# Shaping a minibinder against a putative endonuclease

Our target is a putative endonuclease from Bacteroidota.

Here is its sequence: MDLVYILHSATLNRFYIGYTSDLDLRLEFHLNSNETRKFTSKAKDWEIYFKIECDTKTQALAIEKHIKEMKSKIYIENLIRYPEISIKLIEKYKDC

And here is the minibinder we start from: GKEELKKLLESNPKEIRKALEEMLKENGNEDLVNDPDAKKNFLVYYMMLYDELEKEAKKFLERHGISSEGLSEVQIAREIVKLVMQ

This is the structural model for those sequences.
């Protein structure tokens, strides 16, 4: 399963956007890793905020890139508020 | 909707700003009418809905001396917002 996932830390009041083919394993790395270079190591309270199930890795990476490029907390919050946004992202990038 | 936005992109930055603010109010986002980020998000959403609007947005930038070559739709929206917020 190719996923674009978004984490939120209430401690940092920050979002993290990533790609994975295994969300459970990837979350374990974010929460239990001793990697001090990773942005997610700055907090211990990361929770799943949103996820987008994609058909292909290429589609997921394109959607991840789009969301990262927006650089907007309002846009990320709107992904929950307006389900049509993620539907349109999936459609737009389905043939990547 | 689409023809109104197309006509708008043929106009000037002041009219575009005014229309974006009205659209934000109509969508229940009146607390965001002065937020450039909200305007950018709105433009990106409409360019995702209507491919011809991206072409019109590129023409708008070119008329105002900003090359659209190699710009993503997110970058196009940012450049438009810079112009309308001046």
């Amino acid at each position: 399963m190719d996923l674009v996932y978004i984490l939120h830390s209430a401690t940092l009041n920050r979002f993290y956007i990533g790609y994975t083919s295994d969300l459970d394993l990837r979350l374990e790395f974010h929460l239990n890793s001793n990697e001090t270079r990773k942005f997610t190591s700055k907090a211990k309270d990361w929770e799943i905020y949103f996820k987008i199930e994609c058909d292909t890795k290429t589609q997921a990476l394109a959607i991840e890139k789009h969301i990262k490029e927006m650089k907007s907390k309002i846009y990320i919050e709107n992904l929950i508020r307006y389900p049509e946004i993620s539907i349109k992202l999936i459609e737009k990038y389905k043939d990547c | 909707g689409k023809e109104e936005l197309k006509k708008l992109l043929e106009s000037n930055p002041k009219e575009i700003r005014k229309a974006l603010e009205e659209m934000l109010k109509e969508n229940g986002n009146e607390d965001l009418v002065n937020d450039p980020d909200a305007k950018k998000n709105f433009l990106v959403y409409y360019m995702m809905l209507y491919d011809e609007l991206e072409k019109e947005a590129k023409k708008f930038l070119e008329r105002h001396g900003i090359s659209s070559e190699g710009l993503s739709e997110v970058q196009i929206a940012r450049e438009i917002v810079k112009l309308v917020m001046q």

Every structure and every shift in binding I describe is a computed prediction rather than a measurement.

## Facing the target's K88 and K92

Let's begin with E73S, in the binder's fifth helix, where E73 lies against the target's K92 and forms a salt bridge with it. In this model, E73S appears to leave the binder better at binding the target, so we keep it. The serine only grazes K92, and the binder's M48 loses touch with the target's K88. Those losses don't explain the gain, but they do show that a salt bridge can be dispensable.

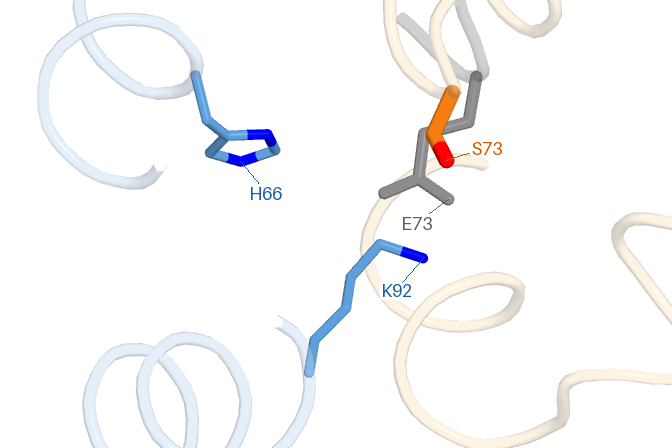
Here is E73S beside the target's H66 and K92, with the old side chain gray, the new one orange and target residues blue. Each close-up shows one of several predicted models, with close polar atoms joined by dashes; only those that persist from model to model count as bonds in the text.

Now take M48I, in the binder's third helix, where the methionine rests on the target's L89. With this variant, predicted affinity increases relative to the best design so far, and I48 stays. The isoleucine still meets L89 and also reaches the target's H66 and K88. A stiffer, branched side chain may sit more snugly against that leucine and the carbon stretch of the lysine.

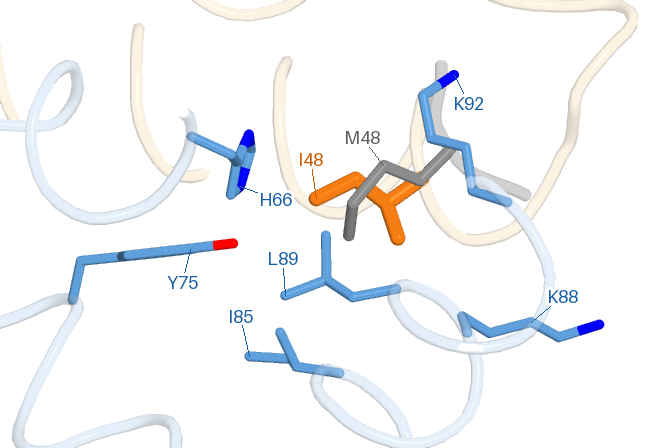
M48I is shown among the target's H66, Y75, I85, K88, L89 and K92.

## From the target's S72 loop to E84

The next trial is N29R+N41S. The binder's N29, in a loop, has no consistent partner at this stage, while its N41, in the third helix, touches the target's M70 and hydrogen-bonds to the target's S72. What this pair does to predicted binding is improve it, and we carry both changes forward.

S41 holds that hydrogen bond and settles against the target's I74 and Y75, while R29 lies against the target's R81 despite their like charges. The binder's N27 gains a hydrogen bond to the target's Y82, and its F42 meets the target's N78 and Y82. In exchange, the binder's L49 leaves the target's K88, and its R78 loses hydrogen bonds to the target's backbone at E69 and M70. Perhaps the smaller serine lets the helix reseat, but we can't credit either change alone.

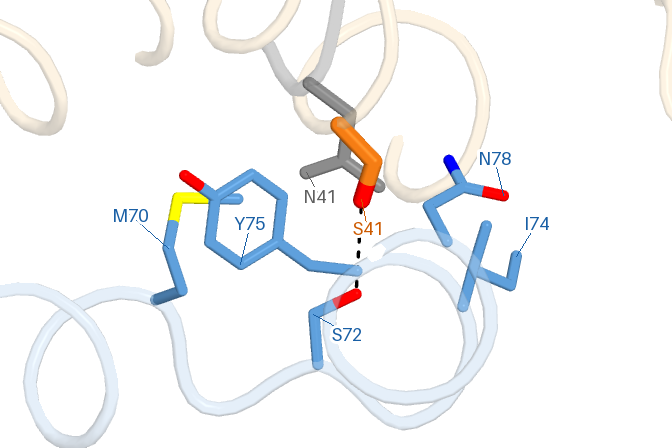
This view shows N41S with the target's M70, S72, I74, Y75 and N78.

Further along the third helix we have L49V, replacing a leucine that leans on the target's E84. In terms of predicted binding, L49V makes the binder superior to the best design so far, so it stays too. Valine touches the same glutamate, leaving no new partner to explain the result. My guess is that a shorter side chain fits more easily here.

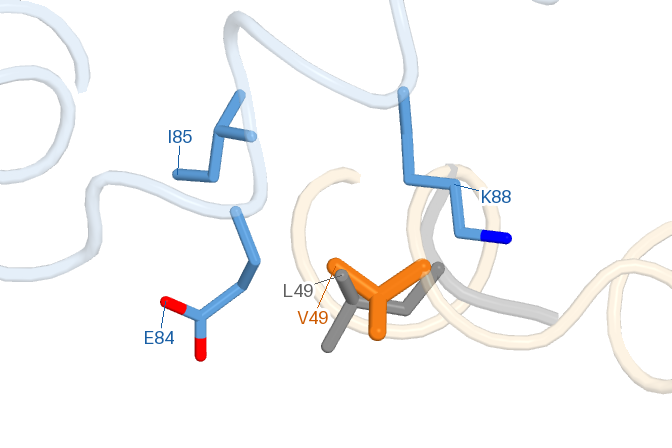
L49V appears beside the target's E84, I85 and K88.

At the same position, V49W puts tryptophan in place of the valine lying against the target's E84. This variant's predicted affinity drops sharply, and we keep the valine. No reliable arrangement of the two proteins emerges, so I have no contacts to offer. The double ring is plausibly too bulky for a site that prefers valine to leucine.

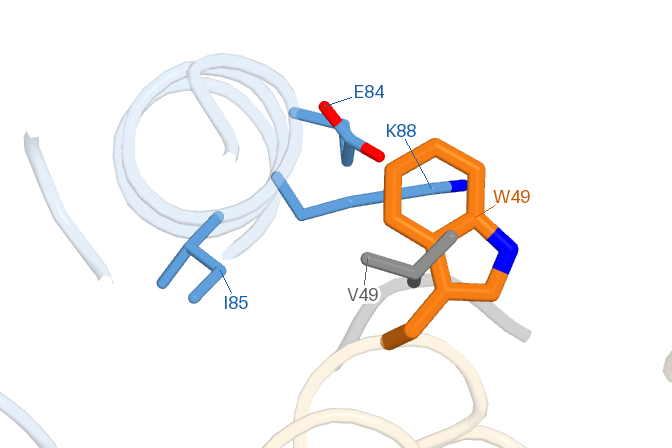
V49W is drawn with the target's E84, I85 and K88.

Over in the binder's loop, R29M removes the positive charge sitting near the target's R81. In this model, it appears to leave the binder far worse at binding, and R29 remains. Methionine does lie against R81, but a backbone hydrogen bond from the binder's N27 to that residue disappears. Arginine may help hold this stretch in position, outweighing any repulsion.

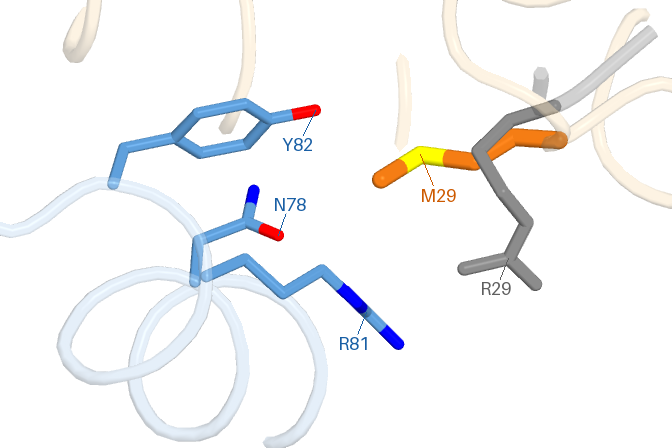
Here we see R29M with the target's N78, R81 and Y82.

## The third helix and the loop before it

Consider Y45T. The binder's Y45 spreads across the target's Y82, E84 and I85, and hydrogen-bonds to E84. With threonine there, modelled affinity roughly matches the best design so far, and the change isn't adopted. T45 still touches Y82 and I85 but hydrogen-bonds to the target's N78 instead. The binder's F42 picks up the target's I74, and its I48 and V49 both reach I85, which may make up for the missing ring.

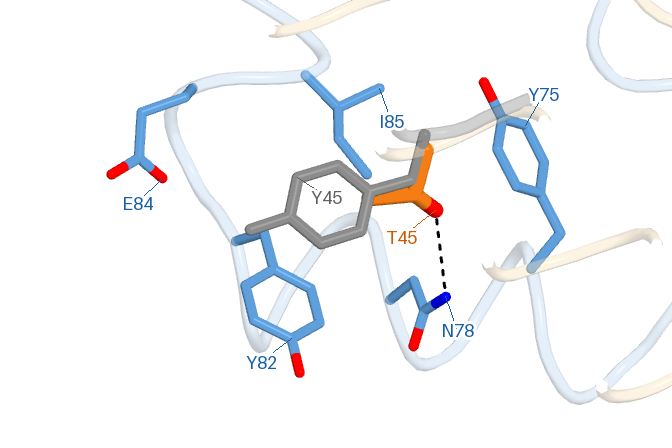
Y45T is shown with the target's Y75, N78, Y82, E84 and I85.

A38Y+K40V+V44Y makes three changes along the third helix. A38 only brushes the target's I74, K40 lies along the target's M70 and hydrogen-bonds to its backbone, and V44 nestles against the target's M70 and Y75. What the trio does to computed binding is reduce it greatly, so we set it aside. The binder has no dependable placement. Two new rings could crowd the interface, and valine can't supply the lysine's hydrogen bond, but this trial doesn't separate those effects.

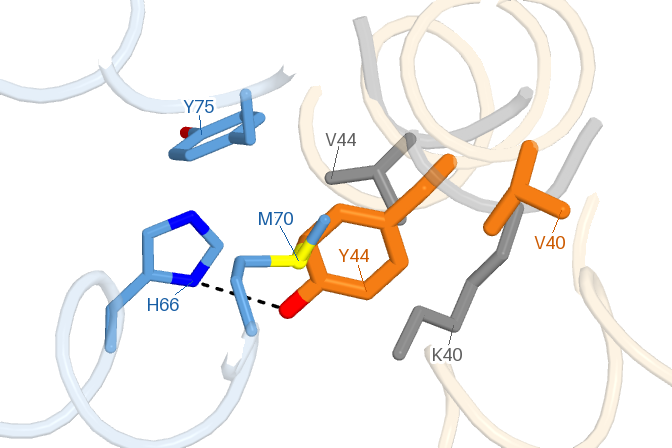
V44Y and K40V appear with the target's H66, M70 and Y75.

With V49Y we return to the binder's valine beside the target's E84. For binding, it is predicted to make the binder far inferior to the best design so far, and valine stays. The tyrosine touches E84 and also the target's K88, so reaching further is no guarantee of a gain. Together with leucine and tryptophan, it suggests that bulk is costly here.

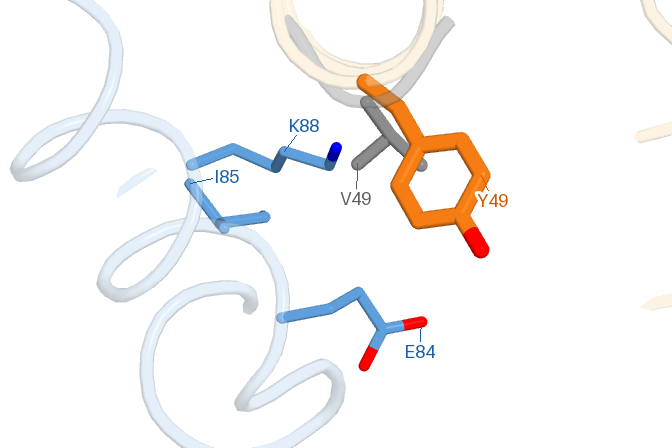
This view shows V49Y beside the target's E84, I85 and K88.

D35I sits in the loop just before the binder's third helix, where the aspartate makes only glancing contact with the target's I74. The variant's expected affinity falls steeply, and we leave it behind. The complex is too uncertain to read, and so faint an original contact doesn't explain the loss. Aspartate often stabilizes turns and the starts of helices, so its job may be to shape the binder itself.

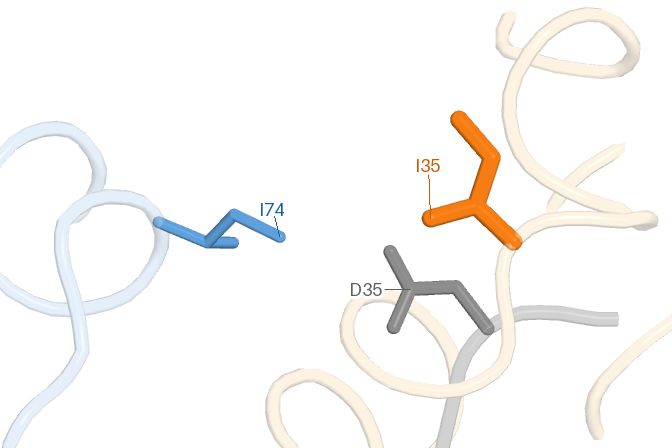
D35I is laid onto the earlier design's pose, next to the target's I74.

Next is Y45M, again replacing the tyrosine that touches the target's Y82 and I85 and hydrogen-bonds to its E84. In this model, Y45M appears to leave the binder no better or worse at binding, so we continue with tyrosine. Methionine keeps Y82 and I85 and lets go of E84. As with threonine, I infer that covering those two residues matters more than bonding to the glutamate.

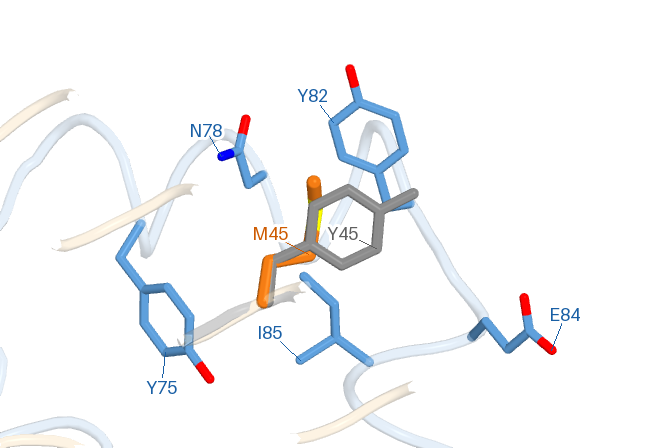
Y45M is drawn among the target's Y75, N78, Y82, E84 and I85.

R29I takes us back to the binder's loop arginine, near the target's R81. Here predicted affinity decreases greatly relative to the best design so far, and we retain arginine. Isoleucine finds no lasting partner, and the backbone hydrogen bond from the binder's N27 to R81 goes missing again. Both hydrophobic replacements share that loss, suggesting that this loop sits better with a polar residue.

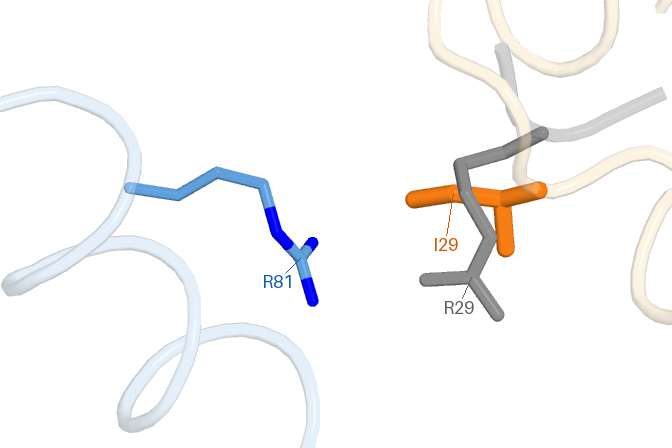
Here is R29I with the target's R81.

## Around the target's S72, I74 and Y82

Now consider D37P+V44L+Y45F, all in the third helix. The binder's D37 hydrogen-bonds to the target's S72, V44 meets the target's M70 and Y75, and Y45 covers the target's Y82, E84 and I85. The predicted effect on binding is a large reduction, and none of these changes goes forward. We get no trustworthy picture of the complex. Proline can't reproduce the aspartate's hydrogen bond, and leucine may be too large, though the blame can't be assigned from this trial.

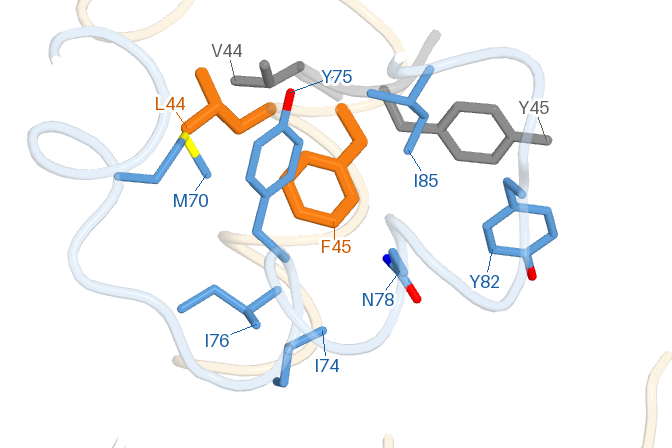
Y45F and V44L are laid onto the earlier design's pose, with target residues including M70, Y75, Y82 and I85.

D37P+S73N again replaces the aspartate bonded to the target's S72, along with the binder's serine that skims the target's K92. In modelled binding, this pair leaves the binder far inferior to the best design so far, and we drop it. Again the binder's placement is unresolved. Proline is the common suspect, since it removes a hydrogen bond and constrains the backbone, but we haven't seen it alone.

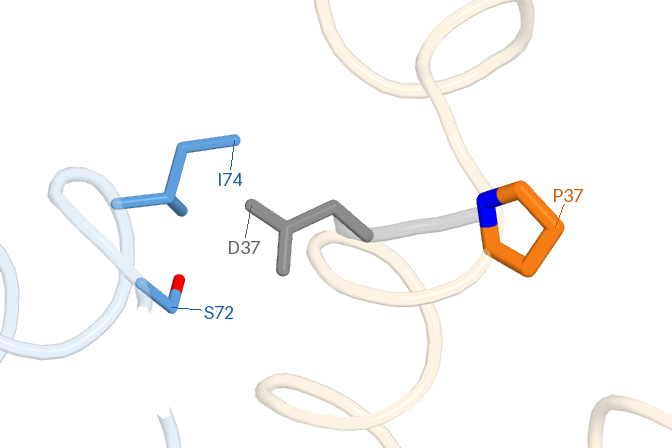
D37P is laid onto the earlier design's pose, beside the target's S72 and I74.

S41W changes the binder's serine that hydrogen-bonds to the target's S72 and sits against its I74 and Y75. This variant's computed affinity decreases drastically, so serine stays. No convincing bound arrangement appears. Tryptophan probably can't fit where the helix runs so close to the target, and it gives up the serine's hydroxyl as well.

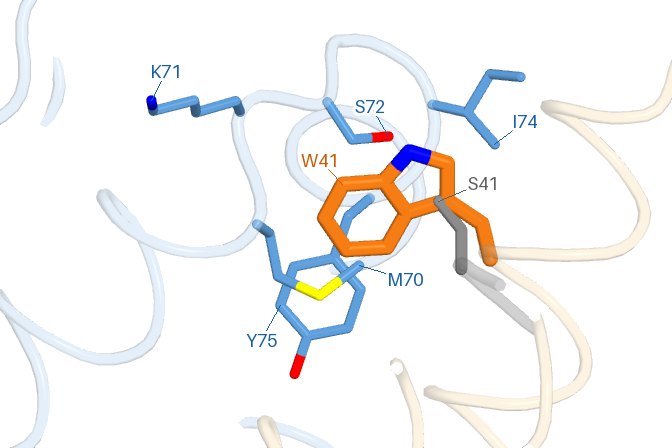
S41W is shown with the target's M70, K71, S72, I74 and Y75.

Then we have K40T+F42Y+Y45M. The binder's K40 touches the target's M70 and bonds to its backbone, F42 rests on the target's N78 and Y82, and Y45 spans the target's Y82, E84 and I85. In this model, the combination appears to leave the binder better at binding, and we adopt all three.

Y42 hydrogen-bonds to both N78 and Y82 and also touches the target's I74. M45 keeps Y82 and I85. T40 hardly reaches M70, but the binder's R78 regains its hydrogen bonds to the target's backbone at E69 and M70. Since Y45M alone is neutral, the new hydroxyl or the returning arginine may account for the gain, though neither is isolated.

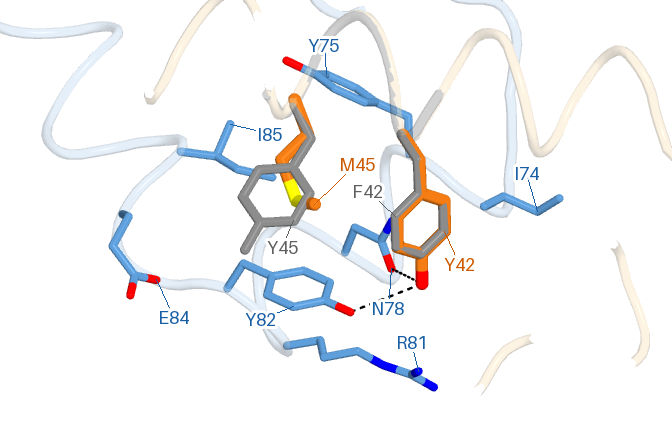
F42Y and Y45M appear with target residues including I74, N78, Y82, E84 and I85.

L32K+A38Q changes a loop leucine and a third-helix alanine on the binder, each just brushing the target's I74. Predicted affinity falls far below that of the best design so far, and neither change is kept. K32 has no regular contact with the target. Q38 lies against I74, while the binder's S41 loses that contact and its Y42 loses both packing and a hydrogen bond with the target's N78. Glutamine may displace its neighbors, or losing leucine may unsettle the loop.

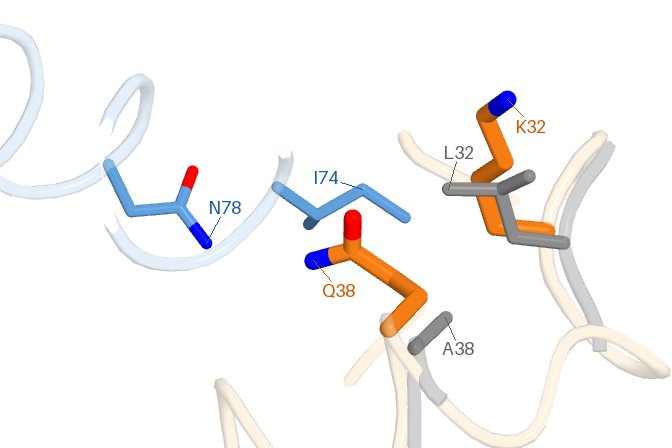
A38Q and L32K are drawn with the target's I74 and N78.

## The interface as a whole

The best design overall carries N29R+K40T+N41S+F42Y+Y45M+M48I+L49V+E73S, and it is predicted to bind far better than our starting point.

Here is its sequence: GKEELKKLLESNPKEIRKALEEMLKENGREDLVNDPDAKTSYLVMYMIVYDELEKEAKKFLERHGISSEGLSSVQIAREIVKLVMQ

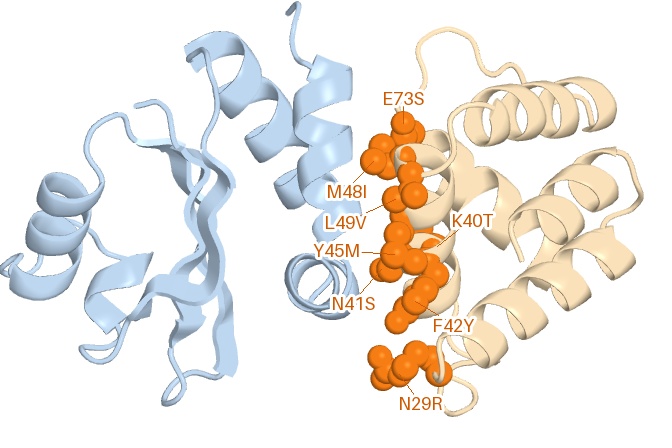
The whole final complex has the target in pale blue and the binder in pale orange, with side chains that differ from the start as orange spheres.

So what does this target want? The predictions favor an interface carried by the binder's third helix. They favor a small hydrogen-bonding residue at 41 for the target's S72, tyrosine at 42 for its N78 and Y82, and compact valine at 44 for its M70 and Y75, although those preferences rest largely on combined changes. Position 45 accepts tyrosine, threonine or methionine over the target's Y82 and I85. Isoleucine suits 48, against the target's H66, K88 and L89, and valine suits 49.

Around that core, the modelled contacts are mostly polar. The binder's D51 and E54 form salt bridges with the target's K88 and K92 respectively, its N27 bonds to the target's Y82, and its S72, V74 and R78 gather at the target's E69 and M70. Arginine is favored at binder position 29, and serine over glutamate at 73.

The predictions argue against large rings at binder positions 41 and 49, against hydrophobic replacements at 29 and 35, and, less certainly, against proline at 37 or added bulk at 38 and 44.